The binder covered a mostly helical surface of an EF-hand domain-containing protein from Naegleria, spanning the target's first helix, nearby loops and helices later in the chain. It was a minibinder of 86 residues. All structures and outcomes here were predicted computationally, and none was tested by experiment.

Target: MKNRSFAPEQVQQFIGAFSQFDTEGDGSIDVRQVGHLMFLIGLTPSEEEVTNIMNEIEQANGDLIQRKRIEEAQMNEEEMEEPTIRMGFIDFLNKLEDFKNIHPEQFVAIESNMSDELQ

Starting design: SAEEIVDEAIEELEAILDEAENPDDADELYDLFLEALDELFDALDALDDEDDEDDEDIIEGKLDIKSAANRVIMRIGKAAEKVARR

Predicted complex (target, then binder):
């Protein structure tokens, strides 16, 4: 049984907005852009909420990226600068579900803006 | 887990397919969906073929699967957007 909280047309809109920040075309964005992306979608997260999302992604993916960076430095092919932490679309969608559980009212407003069925 | 990453990608791809209102558009998106499934399962098979269960190999495999999943979702989502704009 699938547990879906977003309608397909909402997911489509999230993909469209996310792609505007995906400058590499690889399905990921700089995690520091997540607040701007959420504002583009029409959400109003607080600065603390944006920071919490960034920290969660950095913690979840930072250890993996840091281990890979250490291996590449040991190979001594290139000196690595500190890498930018990236956020994939699936991770973003999961964070939007978390945010919806806290602020469901903001997602009601988005659904209303997406409706063109005015009489 | 790697299987969970693939399952989430399939769910999102199915959601995108459900938005297709035109049967001709649905066929086009379905072909892209089948290509995406092949890519995702190939990535999962590559992880399963490793006999060495080193933590570093597992971490690298999960990153590869995450990258494939994000890439195919964005590709199909963009294709679905172009179809809807007609």
């Amino acid at each position: 049984m699938k547990n879906r909280s977003f309608a397909p047309e909402q997911v489509q809109q999230f993909i469209g907005a996310f792609s505007q920040f995906d400058t590499e075309g690889d399905g990921s964005i700089d995690v520091r852009q997540v607040g701007h992306l959420m504002f583009l979608i029409g959400l109003t997260p607080s600065e603390e909420e944006v920071t919490n999302i960034m920290n969660e992604i950095e913690q979840a993916n930072g250890d993996l990226i840091q281990r890979k960076r250490i291996e590449e430095a040991q190979m001594n092919e290139e000196e690595m600068e500190e890498p930018t932490i990236r956020m994939g679309f699936i991770d973003f969608l999961n964070k939007l579900e978390d945010f919806k559980n806290i602020h469901p009212e903001q997602f009601v407003a988005i659904e209303s803006n997406m409706s063109d069925e005015l009489q | 887990s790697a299987e969970e990453i693939v399952d989430e990608a399939i769910e999102e791809l199915e959601a995108i397919l459900d938005e297709a209102e035109n049967p001709d558009d649905a066929d086009e998106l379905y072909d892209l969906f089948l290509e995406a499934l092949d890519e995702l399962f190939d990535a999962l098979d590559a992880l399963d073929d490793e006999d060495d269960e080193d933590d570093e190999d597992i971490i690298e495999g999960k990153l590869d699967i995450k990258s494939a999943a994000n890439r195919v979702i964005m590709r199909i989502g963009k294709a679905a957007e172009k179809v809807a704009r007609r």

The binder's first and third helices faced the target. Each step altered the working design, meaning the best so far, and was compared with it. Changes always refer to binder residues.

## Step 1: E56R/K66T/N70S/M74K

In the third helix, E56 lay near the target's like-charged E71, and K66 formed a salt bridge with target D91. N70 rested against target G27 and G88 and hydrogen-bonded to the backbone of F89 and I90, while M74 touched the target's I15, F18, S19 and F89.

The variant was less likely to bind, by the model, and was dropped. It could not be placed reliably. Shortening the asparagine or putting a charge in a greasy pocket may have hurt, but no change was isolated.

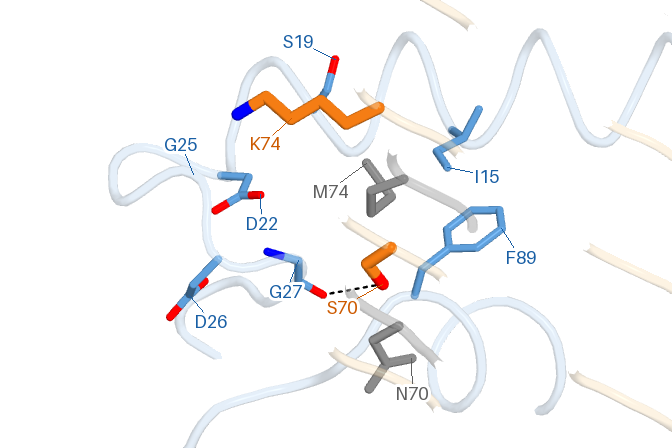
M74K and N70S near target I15, S19, G27 and F89, with old side chains in gray, new ones in orange and target residues in blue. Only one of the repeated predictions is pictured each time, with dashes for its possible hydrogen bonds; the text goes by what most predictions agree on, which may be fewer bonds.

## Step 2: L63V/E81S

Both positions were in the third helix, where L63 leaned on the target's L64 and E81 grazed its Q12 and G16. Predicted binding stayed about level, and the starting design was retained. V63 still reached L64 and S81 brushed Q12, so smaller side chains seemed sufficient to maintain these contacts.

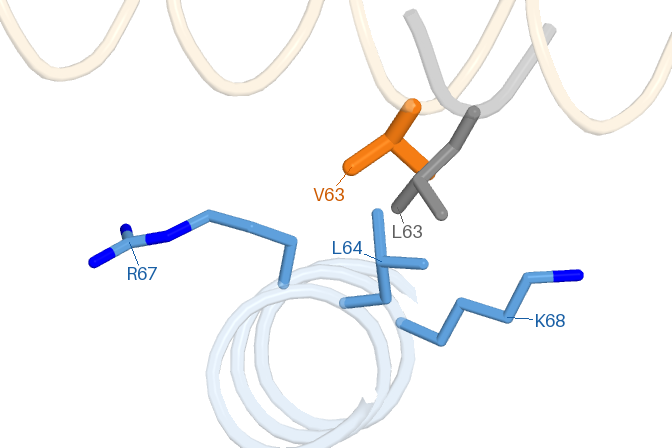
L63V beside target L64, R67 and K68.

## Step 3: L63I/S67N

L63 met the target's L64, and S67, a turn further along, only skimmed target D26. By the model, binding was about as likely as before, so neither change was kept. The new residues had the same partners, as might be expected of modest substitutions. Elsewhere, binder E11 lost a backbone hydrogen bond to target R4 without evident cost.

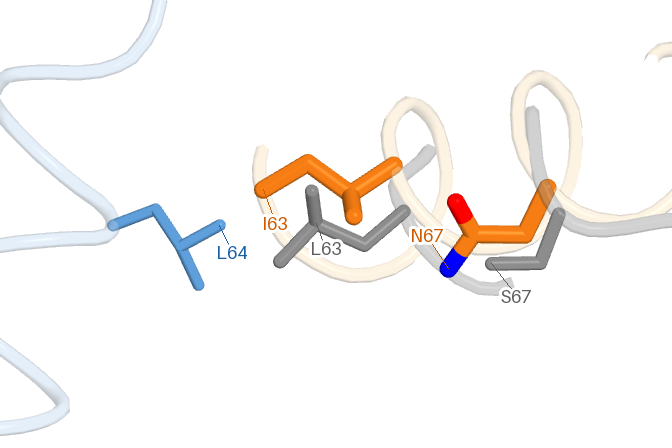
L63I and S67N, with target L64.

## Step 4: E12K/E14D/E19S/E50L

In the first helix, E12 touched the target's L93 and E14 grazed its K2. E19 lay against target P8 and E9, hydrogen-bonding to the backbone of E9 despite their like charges. E50, in a loop, had no lasting contact.

The expected strength hardly moved, and the variant was set aside. The binder shifted, with none of the new residues holding the target and E11 losing its bond to target R4. Binder Y30 now met target P8, and binder F33 met target V11 and I15, which perhaps offset the losses.

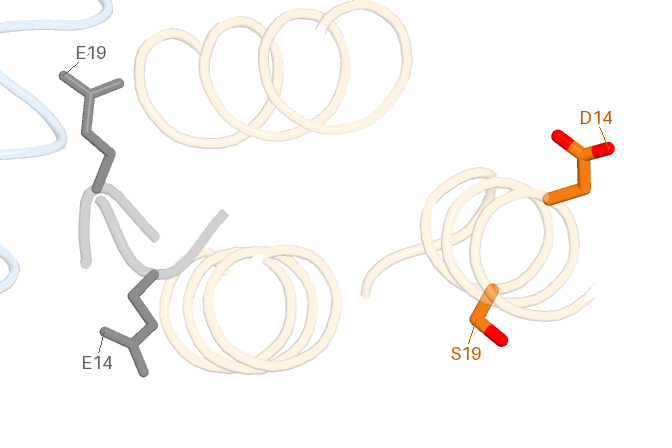
E19S and E14D, with the old binder laid onto the new pose and no target residue close enough to draw.

## Step 5: R71H/E81Y

These third-helix residues made only glancing contacts, R71 with the target's D26 and E81 with its Q12 and G16. The model found this variant neither more nor less likely to bind, and it was not adopted. Its placement was uncertain, however, so contacts could not explain the result.

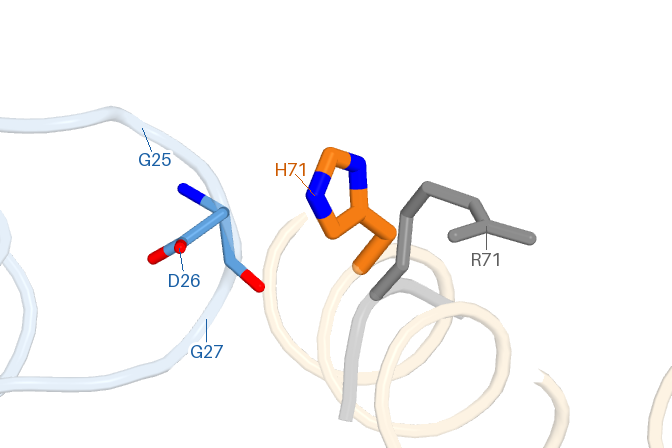
R71H near target G25, D26 and G27.

## Step 6: L63F/K66E

L63 sat against the target's L64, and K66 paired with its D91. The variant was expected to bind about as strongly as the working design, which remained in place. F63 kept the L64 contact, E66 had no stable partner, and binder E11 again lost its bond to target R4. The salt bridge therefore looked dispensable, unless the larger phenylalanine compensated for it.

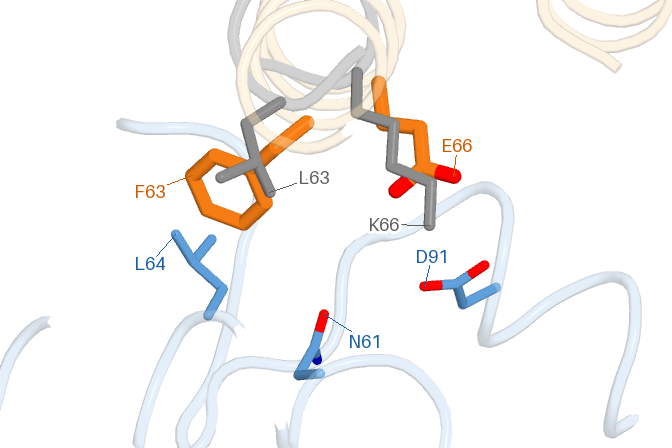
L63F and K66E with target N61, L64 and D91.

## Step 7: E8L/K66N

E8, in the first helix, lay against the target's I90, while K66 supplied the bridge to target D91. A weaker binder was predicted, and both changes were discarded. No dependable pose emerged. Since step 6 had tolerated losing the bridge, suspicion fell on E8L, although asparagine at 66 could also have destabilized the helix.

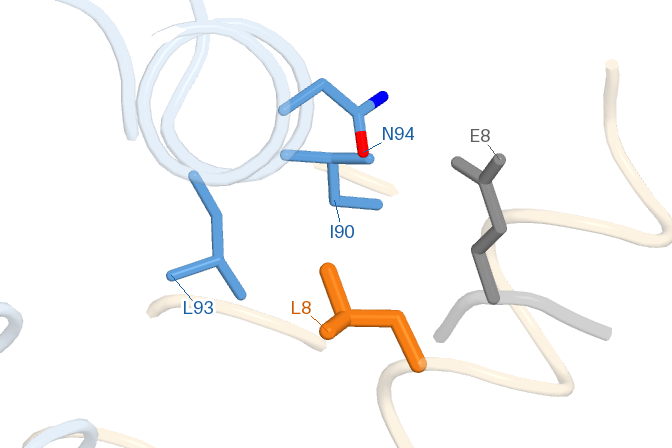
E8L near target I90, L93 and N94, with the variant laid onto the earlier design's pose.

## Step 8: S67A/A69H

In the third helix, S67 skimmed the target's D26 and A69 just reached its I90. Binding became less likely, by the model, and the pair was rejected. The binder's position was unresolved. A bulky histidine may have crowded I90, though the loss of the serine hydroxyl was not tested separately.

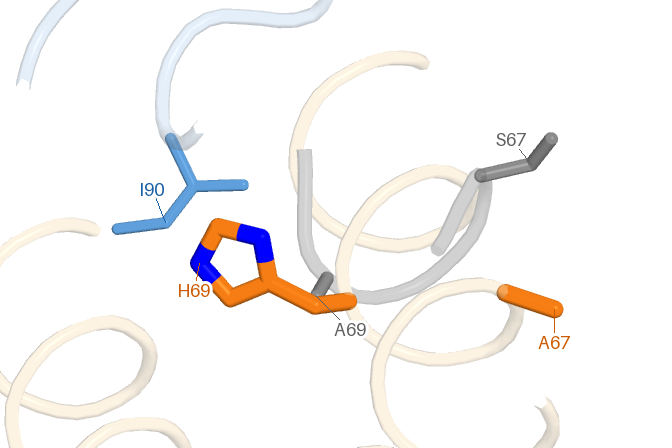
A69H and S67A, with target I90.

## Step 9: D55Y/N70L

D55, in the third helix, had no regular partner. N70 nestled against the target's G27 and G88 and bonded to the backbone of its F89 and I90. This variant was expected to be a weaker binder and was left behind.

The model gave no trustworthy pose. Leucine resembles asparagine in size but has no side-chain hydrogen-bonding groups, so it probably left the target's backbone unsatisfied. Serine in step 1 may have been too short for the same job, though neither change was made alone.

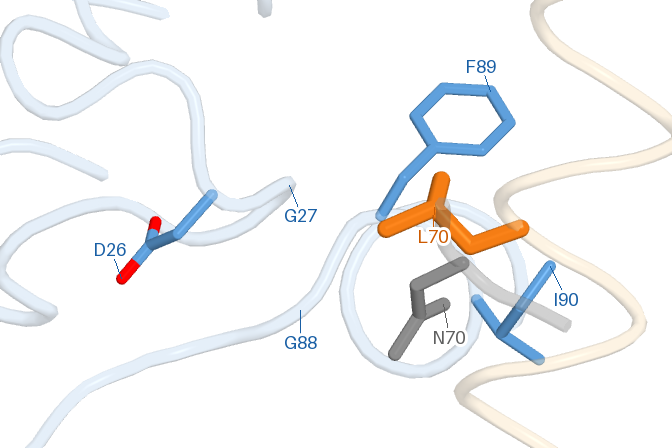
N70L among target D26, G27, G88, F89 and I90.

## Step 10: D18A/E19T

In the first helix, D18 made no consistent contact, while E19 touched the target's P8 and E9, placing two negative charges close together. The result was more likely to bind, by the model, and became the working design.

T19 retained P8 and no longer met E9, while A18 stayed clear of the target. Relief of charge repulsion was a plausible reason. E19S had also removed that charge without a gain, but alongside other changes and without keeping the P8 contact.

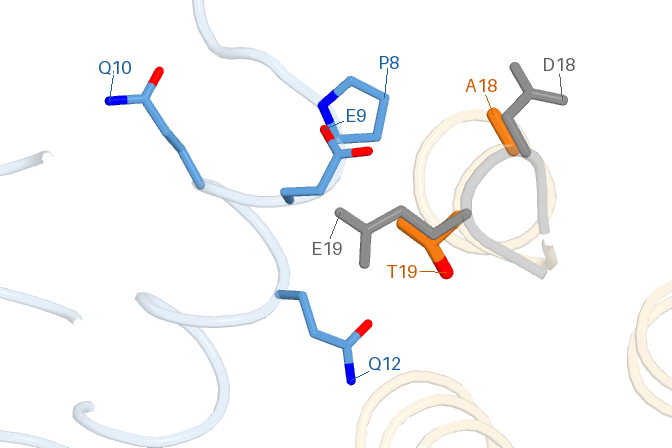
E19T and D18A near target P8, E9, Q10 and Q12.

## Step 11: I59L/E81L

In the working design's third helix, I59 touched the target's L64 and R67, and E81 grazed its Q12. The model pointed to a stronger binder, so both changes were carried forward.

L59 kept L64, L81 settled against Q12, and binder K78 gained a contact with target S19. Leucine may have covered the glutamine's side chain better than serine or tyrosine had, but the credit could not be divided between the changes.

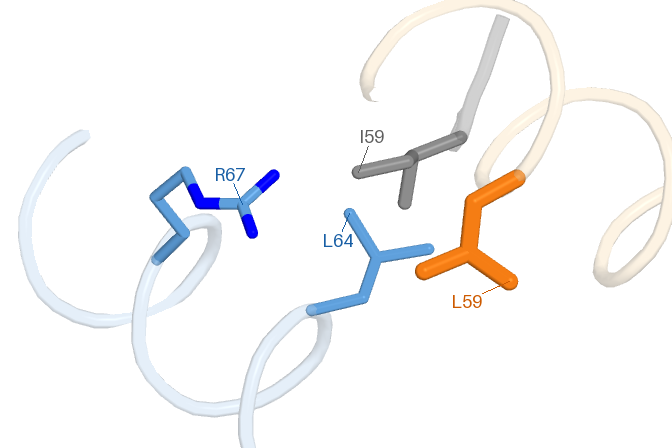
I59L beside target L64 and R67.

## Step 12: K78F/A80N

Near the end of the third helix, K78 rested on the target's S19 and A80 brushed its Q12. This pair was predicted to weaken binding and was not retained. Yet F78 still touched S19, and N80 both lay against Q12 and hydrogen-bonded to it. The contacts did not explain the decline, a reminder that an added hydrogen bond need not help overall.

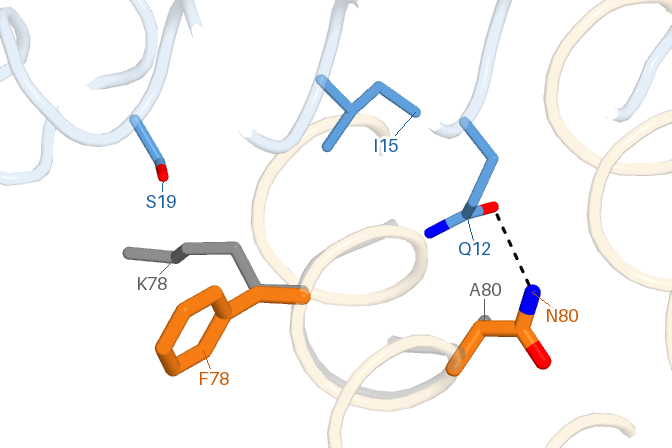
K78F and A80N near target Q12, I15 and S19.

## Step 13: I16A/I73F

I16, in the first helix, contacted the target's I15, and I73, in the third, contacted its F89 and I90. By the model, the variant was far less likely to bind, and it was abandoned. It had no reliable placement. Alanine may have left a hollow in the hydrophobic interface, or the rigid aromatic ring may have overfilled its space.

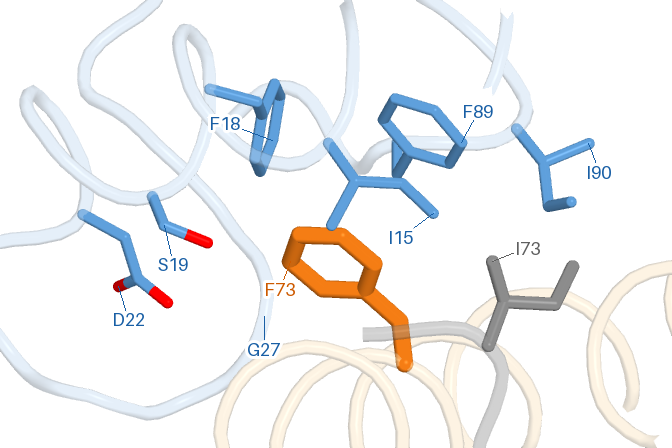
I73F with target I15, F18, F89 and I90.

## Step 14: E11Y/E12I/D55K/M74I

E11 in the first helix and D55 in the third had no persistent partners at this point. E12 formed a salt bridge with the target's R4 and touched its L93, while M74 met target I15, F18, S19 and F89. The combination was expected to be a stronger binder and took over as the working design.

Y11 lay along target N3 and R4, I12 met target F89 and L93, and I74 fitted against target F18, G27 and F89. Binder A18 also reached target P8, while K55 remained free. Better hydrophobic coverage probably outweighed the lost salt bridge, although no single change could be credited.

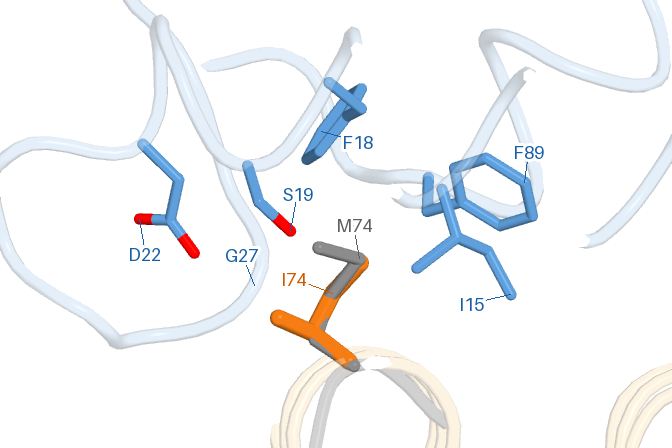
M74I among target I15, F18, S19, G27 and F89.

## Step 15: E50T/E60N

Neither E50 in the loop nor E60 in the third helix had a steady hold on the target. The model rated the variant more likely to bind, and both changes were kept.

N60 touched and hydrogen-bonded to the target's R67, T50 made no contact, and binder L59 lost target L64. The new bond may have helped, as may shedding negative charge opposite an acidic target.

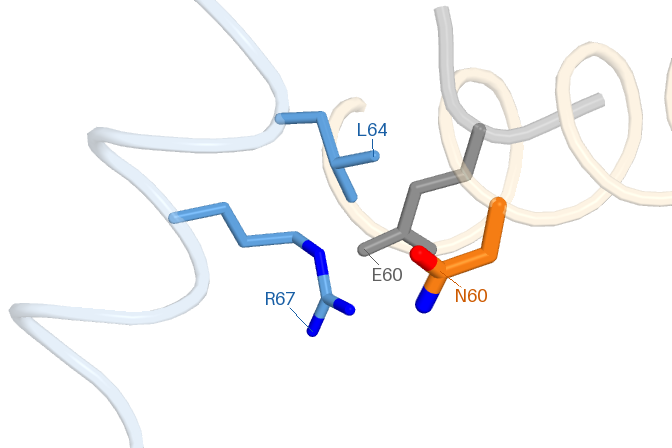
E60N near target L64 and R67.

## Step 16: A15L/R75M

A15, in the first helix, touched the target's P8, whereas R75, in the third, had no stable contact. Stronger binding was predicted, making this the working design.

L15 stayed on P8, probably covering more of the proline ring, and M75 remained unengaged. Binder L59 regained target L64, binder E56 met target E71, and binder I12 lost target F89, so small adjustments elsewhere may have contributed.

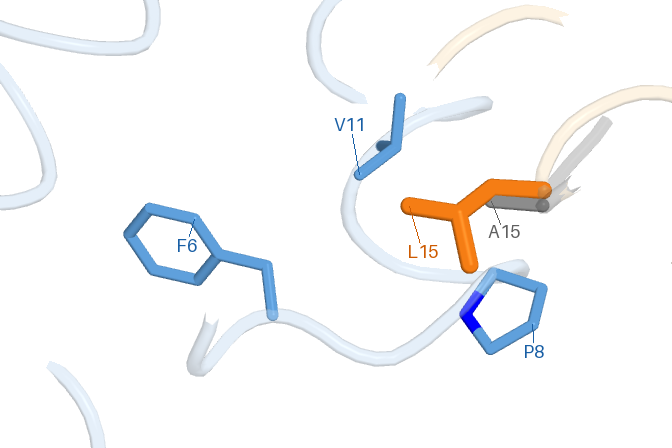
A15L beside target F6, P8 and V11.

## Step 17: E8W/Y11Q

In the first helix, E8 lay against the target's I90 and Y11 against its R4. The variant was expected to be a much weaker binder and was discarded. No convincing pose was found. As in step 7, a hydrophobic residue at position 8 accompanied a decline, hinting that this site suited glutamate, but losing the tyrosine ring could also have been responsible.

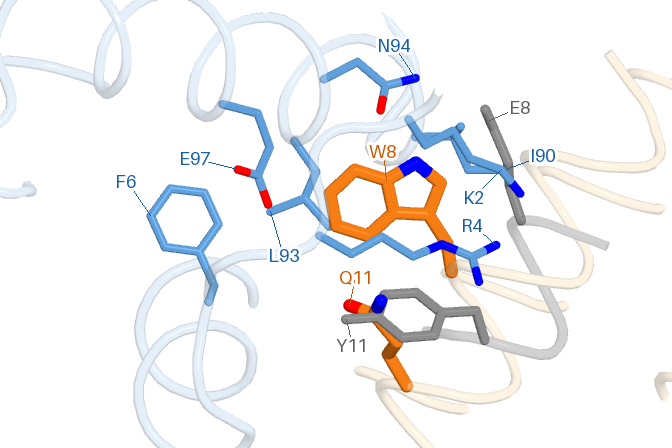
E8W and Y11Q near target R4, I90 and L93, with the variant laid onto the earlier design's pose.

## The final design

The best design came from step 16 and combined the changes of steps 10, 11, 14, 15 and 16. By the model, it was far more likely to bind than the start, and its interface was predicted with confidence.

Final design: SAEEIVDEAIYILELILATAENPDDADELYDLFLEALDELFDALDALDDTDDEDKEDILNGKLDIKSAANRVIIMIGKAALKVARR

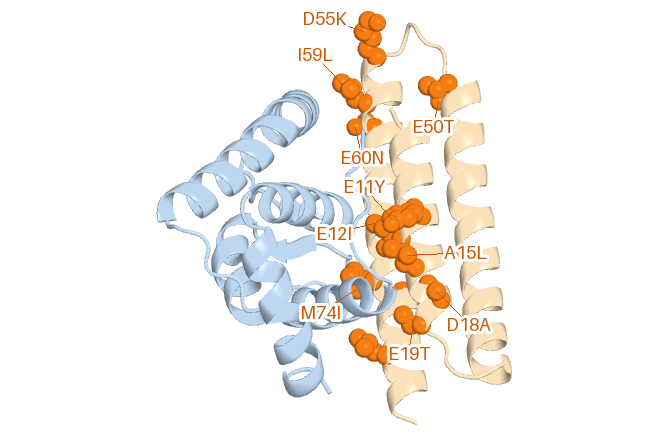
The whole final complex, with the target in pale blue, the binder in pale orange and side chains that differ from the start as orange spheres.

## What the predictions favored

The predictions favored aliphatic side chains at binder positions 12, 16, 73 and 74, covering the target's I15, F18, F89, I90 and L93. Beside them, binder N70 supplied hydrogen bonds to the target's backbone. Uncharged binder residues L15, A18 and T19 surrounded target P8, and binder Y11 offered a ring to target R4. Leucines at binder positions 59 and 81 covered target L64 and Q12, respectively.

Binder position 63 accepted several hydrophobic shapes, and the salt bridge from binder K66 appeared optional. Because changes came in groups, the cautions remained tentative. In the binder, the predictions argued against replacing N70 or E8, shrinking I16, adding bulk at 69 or 73, introducing a charge at 74, and keeping an acid at 19 next to the target's E9.